An arginine on a short helix of the target, flanked in sequence by a proline and with acidic residues nearby, is the landmark of this site. The target is a Crinkler effector N-terminal domain-containing protein from Mucoromycota, and the binder is an antibody Fv. Every structure and outcome here is a computed prediction, and none comes from an assay.

Target: MFHSSPMDIDLKIFCLVEGEPISMAFSVKVSSADTDDDLKKVIKAEKSPRFDDIAADELKLWRVSIPYIPTNRDITVSLDSLDIKEQLDPISVIADVFQESPAKRAIHIMGSAASIR

Starting binder: VH: DVQLQESGPSLVKPSQTLSLTCSVTGDSVSRGRRSWIRKFPGNRLEYMGYVGSNGKTYYNPSLKSRISITRDTSKNQYYLDLNSVTTEDTATYYCANERLDYWGQGTLVTVSA VL: DIVLTQSPATLSVTPGNSVSLSCRASQSVKQYLHWYQQKSHESPRLLIKFASTSVSGIPSRFSGSGSGTDFTLSINSVETEDFGMYFCQQDVQKPPTFGGGTKLEIK

The predicted pose of the binder on its target:
């Protein structure tokens, strides 16, 4: 009989704000039980005060896979340039987004302010 | 290949409205934020405001309700209106893109009786 | 508003020598600090973005460093074309603000 015990684990995920260079990617620590909306709050806190005046619904999060390697640190990535991306549902949990450990040496989440396009 | 160019009067009388046009080539005026910046005599730069891709604007509180930034996508232009000018508004006016990495050549506007 | 204070106001240098220009913020701007050059009768030109990130087409003799409140623009082996005004600018919060500038002139 399979019984999957829920286990909250800490995940380190790498995030990037759209329009900033890859060198400004940053890690955040979240619980696998946190929602994507909780992740948004952690990202805003890490980037304070840059997003302090942004309404909760203006910061959108995207699952991405952007290599983090020495030769690309100065590249600025836009969401429009990514072939593979998925906007996160605010109520889903991190465990559903990262069913396996996040890939090494990659940016996993991109945040975008919806008021700027 | 992106270029921005300011145009408008070089002399405006006090209490009038200063109106400038930024013509954009090599890019759509609707992409990103379109900014106005001015440089006063003595080399002080002031960010004035922007119109965003969705038409939403931001204005520097220092300009209060005197400023209006609008755009016309059919002409690929955007505009600055600054009301009730005084001699303190004498400056070189620049238009620039969202990241402030492309600037127009600048146009000097003198406010004088 | 965040105040950016640049020093010195004027910096005289012989071509071939290296210089450093200072920008200090009244509160932390993290890495959201950018450097511009403006030569006589020209518009500002972006040199360095995000404190230390190079800009395409800018000579490698320009470099930036710092984080938080203290920032430096370095010009290694100044050339005659480098003389002019240099401004720092923050956009960590609105309104974006600029420093008062440093004039780089021939000694």
């Amino acid at each position: 009989m399979f019984h999957s015990s829920p286990m909250d684990i800490d995940l380190k995920i790498f995030c990037l704000v759209e329009g900033e260079p890859i060198s400004m990617a940053f890690s955040v620590k979240v619980s696998s039980a946190d929602t994507d909306d909780d992740l948004k709050k952690v990202i805003k806190a890490e980037k304070s005060p840059r997003f302090d005046d942004i309404a909760a619904d203006e910061l959108k999060l995207w699952r991405v896979s952007i290599p983090y390697i020495p030769t690309n640190r100065d590249i600025t990535v836009s969401l429009d340039s990514l072939d593979i991306k998925e906007q996160l549902d605010p109520i889903s949990v991190i465990a559903d987004v990262f069913q396996e450990s996040p890939a090494k040496r990659a940016i996993h989440i991109m945040g975008s302010a919806a008021s700027i396009r | 290949d992106v270029q921005l160019q300011e145009s408008g009067p070089s002399l405006v009388k006090p209490s009038q409205t200063l109106s400038l046009t930024c013509s954009v080539t090599g890019d759509s005026v609707s992409r990103g934020r379109r900014s106005w910046i001015r440089k006063f005599p003595g080399n002080r730069l002031e960010y004035m405001g922007y119109v965003g891709s969705n038409g939403k604007t931001y204005y520097n509180p220092s300009l209060k309700s005197r400023i209006s930034i609008t755009r016309d996508t059919s002409k690929n232009q955007y505009y600055l209106d600054l009301n009730s000018v005084t001699t303190e508004d004498t400056a070189t006016y620049y238009c620039a893109n969202e990241r402030l990495d492309y600037w127009g050549q600048g146009t000097l506007v003198t406010v004088s009786a | 508003d965040i105040v950016l204070t640049q020093s010195p106001a004027t910096l005289s240098v012989t071509p071939g020598n290296s210089v450093s220009l200072s920008c200090r913020a009244s509160q932390s701007v993290k890495q959201y600090l950018h450097w511009y050059q403006q030569k006589s009768h020209e518009s500002p030109r972006l040199l360095i973005k995000f404190a230390s990130t190079s800009v395409s087409g800018i000579p490698s003799r320009f470099s930036g460093s710092g984080s938080g409140t203290d920032f430096t623009l370095s010009i290694n082996s100044v050339e005659t074309e480098d003389f002019g005004m240099y401004f720092c600018q923050q956009d960590v919060q609105k309104p974006p603000t600029f420093g008062g500038g440093t004039k780089l002139e021939i000694k």

Numbering runs sequentially along each chain. Binder residues are marked heavy or light, as are substitutions, and all other residues belong to the target. The arginine is R50, and the starting design is the first lead.

What happens to binding when the binder carries heavy R99Q and light Q31L/D91V? It probably deteriorates sharply. In the lead, heavy R99 hydrogen-bonds to the G19 backbone, light Q31 rests against M24, and light D91 holds R50 with a salt bridge and a backbone hydrogen bond. The variant cannot be placed reliably on the target. Valine cannot pair with a positive charge, which may matter, but the substitutions are not tested separately.

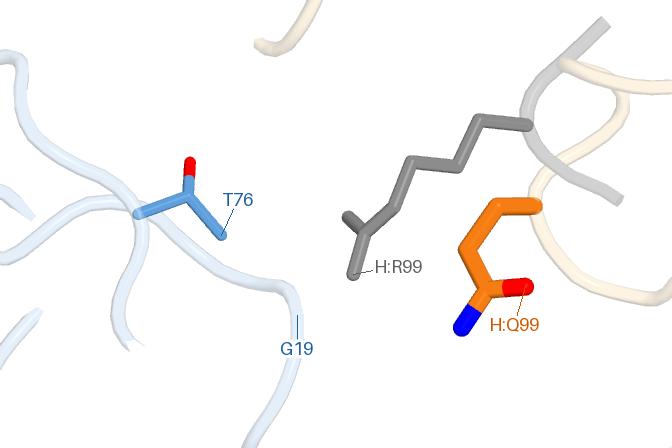
Heavy R99Q near G19 and T76, with the old side chain gray, the new one orange and target residues blue. Here and below, any dashes link polar atoms that lie close in one sampled model; only those that persist from model to model count as bonds in the text.

Do heavy R33I and light F50V/D91S make a better or a worse binder? A much worse one is predicted, with no dependable placement. Heavy R33 lies against I116 in the lead, while light F50 covers E20, P21 and M24. Valine offers less surface than that ring, and serine, though polar, lacks the charge to pair with R50.

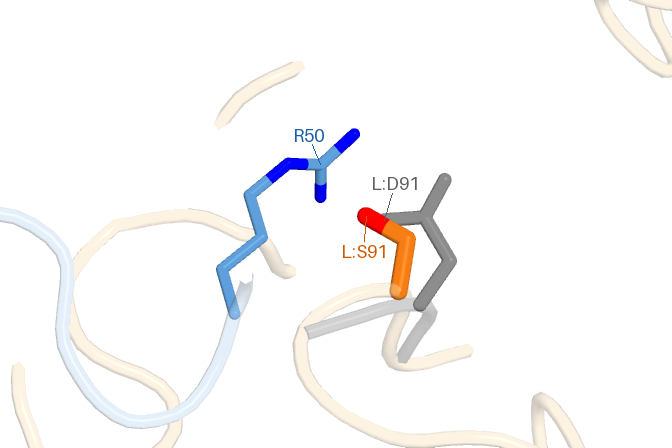
Light D91S beside R50, with the variant laid onto the earlier design's pose.

Does heavy S53Q/K56Y favour binding or disfavour it? Neither, the prediction suggests, so the lead stays. Heavy position 53 loses its faint touch on R117, and heavy K56 trades its salt bridge with E58 for a tyrosine that only grazes I116 and R117. Heavy R33 leaves I116, while light Q93 meets P49. The E58 bridge seems dispensable here.

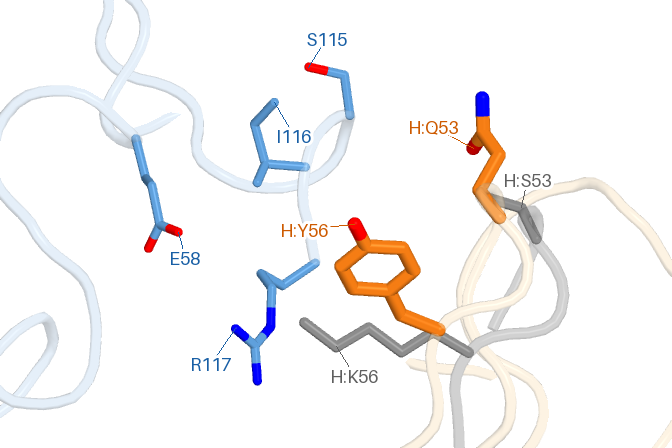
Heavy S53Q/K56Y with E58, S115, I116 and R117.

How do heavy E98R and light V92I alter recognition of the target? Predicted recognition improves, and this variant becomes the current lead. Heavy E98 in CDR-H3 only brushes I116, whereas arginine lies along I116 and R117 and hydrogen-bonds to their backbones. Light I92 keeps the valine's contact with P49 but not with R50. Heavy R31 gains a salt bridge with D80, and heavy R33 a backbone hydrogen bond with R117. The new grip on the target's C-terminal end plausibly outweighs placing a positive charge near R50.

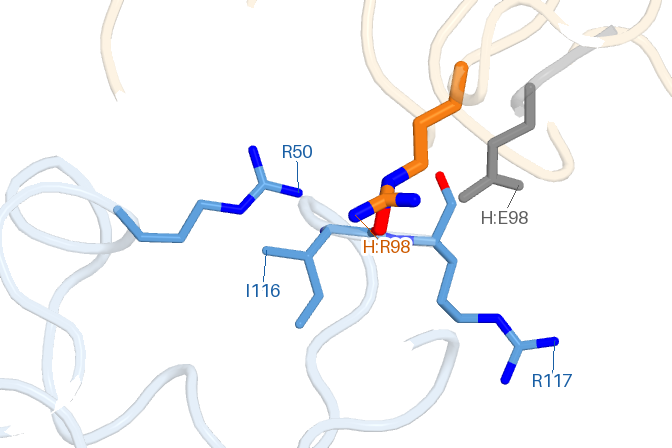
Heavy E98R with R50, I116 and R117.

What becomes of binding with light Y32F/K49T/D91L? It probably falls steeply, and no trustworthy pose emerges. Light Y32 hydrogen-bonds to E20 and K47 while nestling against E20, M24 and R50. Phenylalanine keeps the ring but drops the hydroxyl, and leucine removes the charge facing R50. Either loss looks more serious than replacing light K49, a framework residue that just reaches T76.

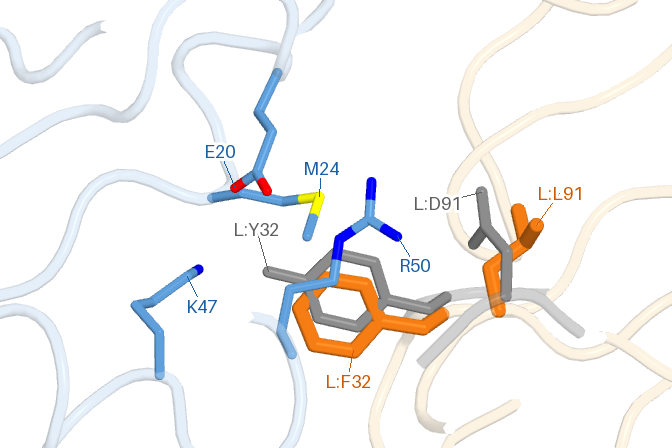
Light Y32F/D91L laid onto the earlier design's pose, with E20, M24, K47 and R50.

Is the binder better or worse with light D91P/K94I? Far worse in the model, which cannot settle on a placement. In the current lead these CDR-L3 residues form salt bridges, light D91 with R50 and light K94 with D53. Both charges disappear, and proline may also distort the loop.

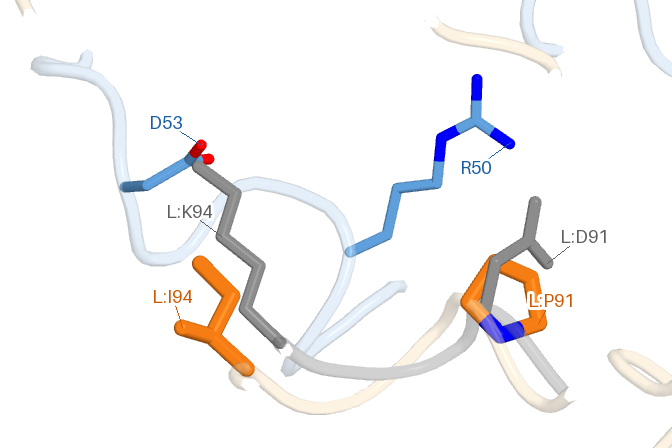
Light D91P/K94I with R50 and D53.

Does light K49Y/F50S/D91Y help or hinder binding? It is predicted to hinder it greatly, leaving no credible pose. Light K49 has only its marginal contact with T76 to lose, but serine strips away the ring over E20, P21 and M24. Tyrosine puts a bulky neutral group where aspartate meets R50. Every variant so far that replaces light D91 fares badly, though always alongside other substitutions.

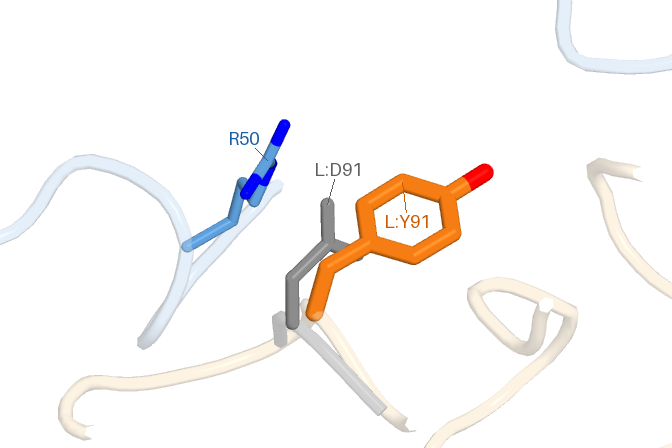
Light D91Y beside R50, with the variant laid onto the earlier design's pose.

How does recognition respond to light Y32F/T53Y/S54K? It is expected to worsen greatly, with the placement unresolved even though light D91 remains. The hydroxyl that bonds to E20 and K47 is missing again. However, light T53 sits against P21 and D74, with light S54 at the edge of D74, so crowding by larger side chains could also contribute.

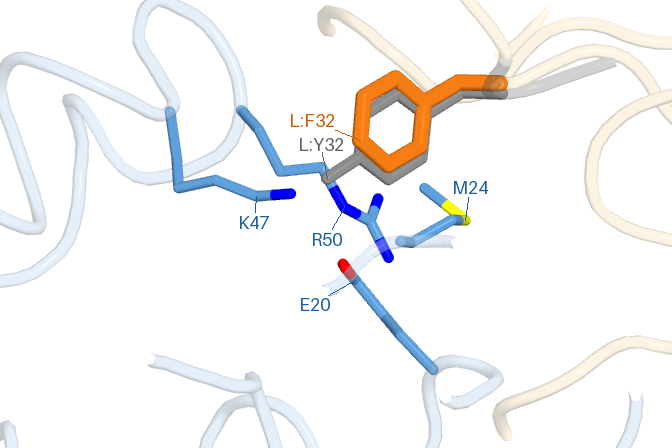
Light Y32F laid onto the earlier design's pose, with E20, M24, K47 and R50.

What happens to binding with light K94L/P96W? It probably improves, and the variant becomes the current lead. Leucine gives up the salt bridge with D53 but stays against that residue, while heavy R33 and heavy Y50 supply a salt bridge and a hydrogen bond to it. Light S54 gains a backbone hydrogen bond to D74, and the links from heavy R31 to D80 and heavy S53 to A114 lapse. Light position 96 has no lasting target contact before or after, so any effect is presumably indirect. The polar needs of D53 can apparently be met from either chain.

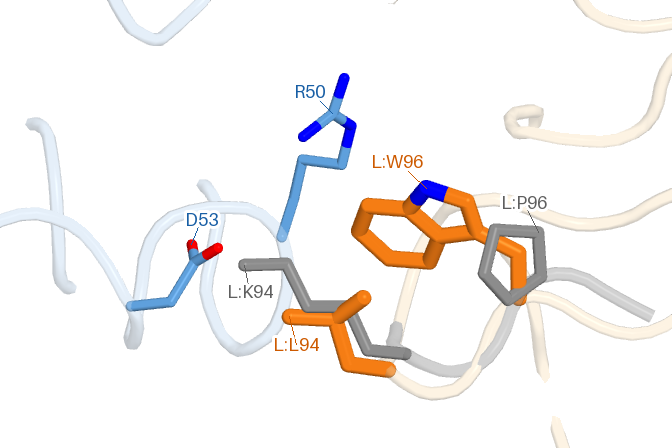
Light K94L/P96W with R50 and D53.

Do heavy R31S and light S52A/T53V give a better or a worse binder? Neither; predicted binding stays comparable, and the lead is unchanged. Serine removes the like charge that heavy R31 now holds against R117, and merely skims A114. In CDR-L2, light A52 leaves D74, light V53 exchanges a hydrogen bond to D74 for contact with P21, and light S54 loses its bonds to D74. Heavy K56 switches from E58 to the D53 backbone. Bonding to D74 appears optional, unless gains elsewhere mask its loss.

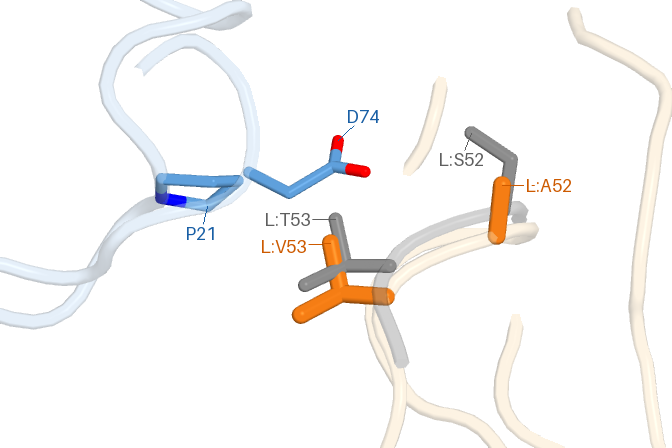
Light S52A/T53V with P21 and D74.

Is binding favoured or disfavoured by heavy T57P/R99D? Neither, it seems from the model, and the lead stands. Heavy position 57 has no consistent target contact either way. Heavy R99 by now only brushes R117, and aspartate forms no salt bridge there despite its opposite charge. The bridge from heavy K56 to E58 and some CDR-L2 contacts with D74 vanish at little apparent cost.

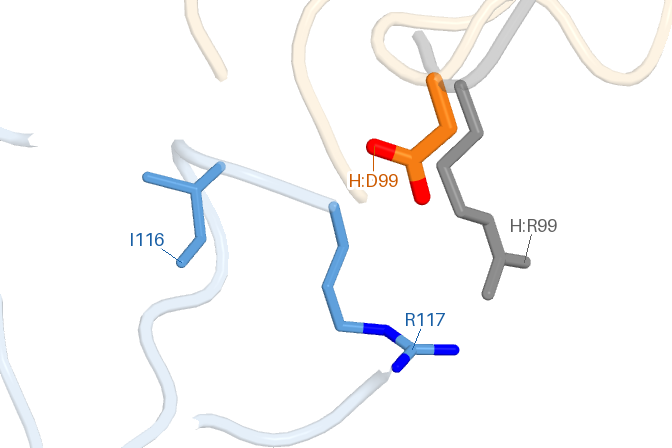
Heavy R99D with I116 and R117.

How do heavy R98S and light I92G change recognition? Predicted recognition worsens markedly, and the binder shifts on the target. Heavy R98 bonds to the backbones of S115 and I116 and lies against I116 and R117, whereas serine hardly reaches I116. Glycine loses the contacts of light I92 with P49 and R50, including a backbone hydrogen bond. New bonds from heavy R33 to R50 and heavy S53 to E58 evidently do not compensate. Side-chain size seems to matter at one or both positions.

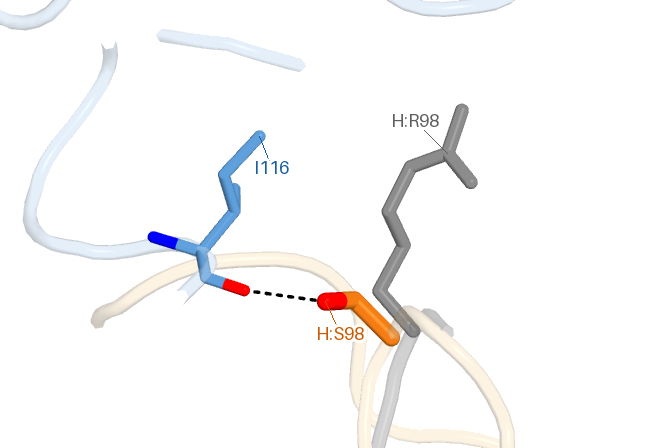
Heavy R98S beside I116, with the old binder laid onto the new pose.

What follows for binding from heavy R99L and light F50L/S52T? It probably deteriorates badly. Light L50 still meets P21 and M24 but misses E20, which the phenylalanine covers. Heavy position 99 and light position 52 lose only glancing contacts, with R117 and D74, and heavy Y50 stops bonding to D53. The missing ring is a reasonable suspect, though these small contact changes do not fully explain so large a drop.

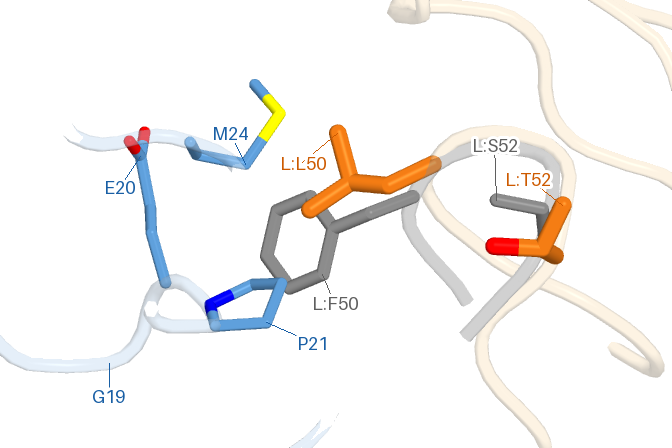
Light F50L/S52T with G19, E20, P21 and M24.

Does heavy R34W/R98K make the binder better or worse? It stays comparable in the prediction, so the lead remains. Heavy position 34 makes no sustained target contact with either side chain. Heavy K98 loses the bond to S115 but keeps the one to the I116 backbone, and still lies along I116 and R117. A long, positive side chain appears sufficient.

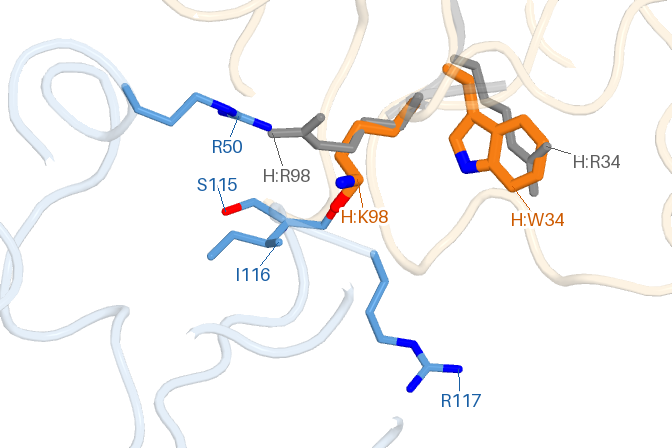
Heavy R34W/R98K with R50, S115, I116 and R117.

Does heavy R31S/R34W/R99V favour or disfavour binding? The prediction favours it, and this variant takes the lead. Heavy V99 sits against R117, which the arginine only grazes. Heavy S31 removes a like charge near R117, and heavy W34 stays off the target. Heavy R33 gives up its bond to S115 but gains bonds to E58 and the D53 backbone, while heavy R98 leaves R117 and forms a salt bridge with D53. Heavy R31S and R34W each appear earlier in level variants, which hints at a role for the valine, but the gain may need the combination.

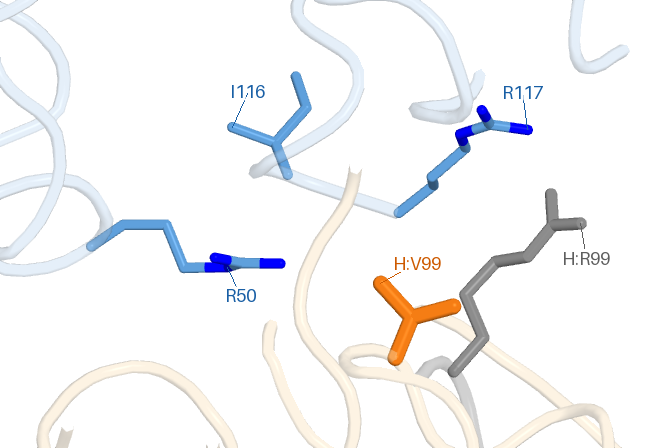
Heavy R99V with R50, I116 and R117.

The best design overall carries heavy R31S/R34W/E98R/R99V and light V92I/K94L/P96W. It is predicted to bind far better than the start, with moderate confidence in the modelled interface.

Final binder: VH: DVQLQESGPSLVKPSQTLSLTCSVTGDSVSSGRWSWIRKFPGNRLEYMGYVGSNGKTYYNPSLKSRISITRDTSKNQYYLDLNSVTTEDTATYYCANRVLDYWGQGTLVTVSA VL: DIVLTQSPATLSVTPGNSVSLSCRASQSVKQYLHWYQQKSHESPRLLIKFASTSVSGIPSRFSGSGSGTDFTLSINSVETEDFGMYFCQQDIQLPWTFGGGTKLEIK

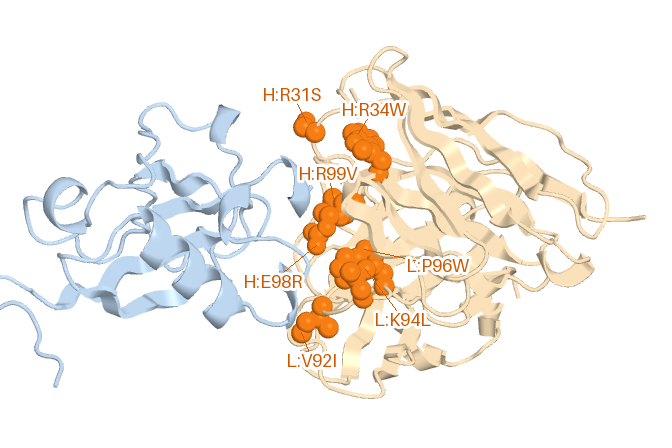
The final complex, with the target pale blue, the binder pale orange and side chains that differ from the start as orange spheres.

The predictions favour a light chain that surrounds R50 and its neighbours: aspartate at light 91 for the salt bridge, tyrosine at light 32 to bond with E20 and K47, an aromatic ring at light 50 over E20, P21 and M24, and a branched hydrophobic residue at light 92 against P49. They also favour arginine or lysine at heavy 98 to reach the backbone around I116, and valine at heavy 99 against R117. D53 is well served by heavy R33, Y50 and R98, with leucine at light 94 alongside.

Contacts from heavy K56 to E58 and from CDR-L2 to D74 look negotiable. Although the evidence comes from combined substitutions, the predictions argue against removing the charge at light 91, the hydroxyl at light 32 or the ring at light 50, and against shrinking heavy 98 and light 92 together.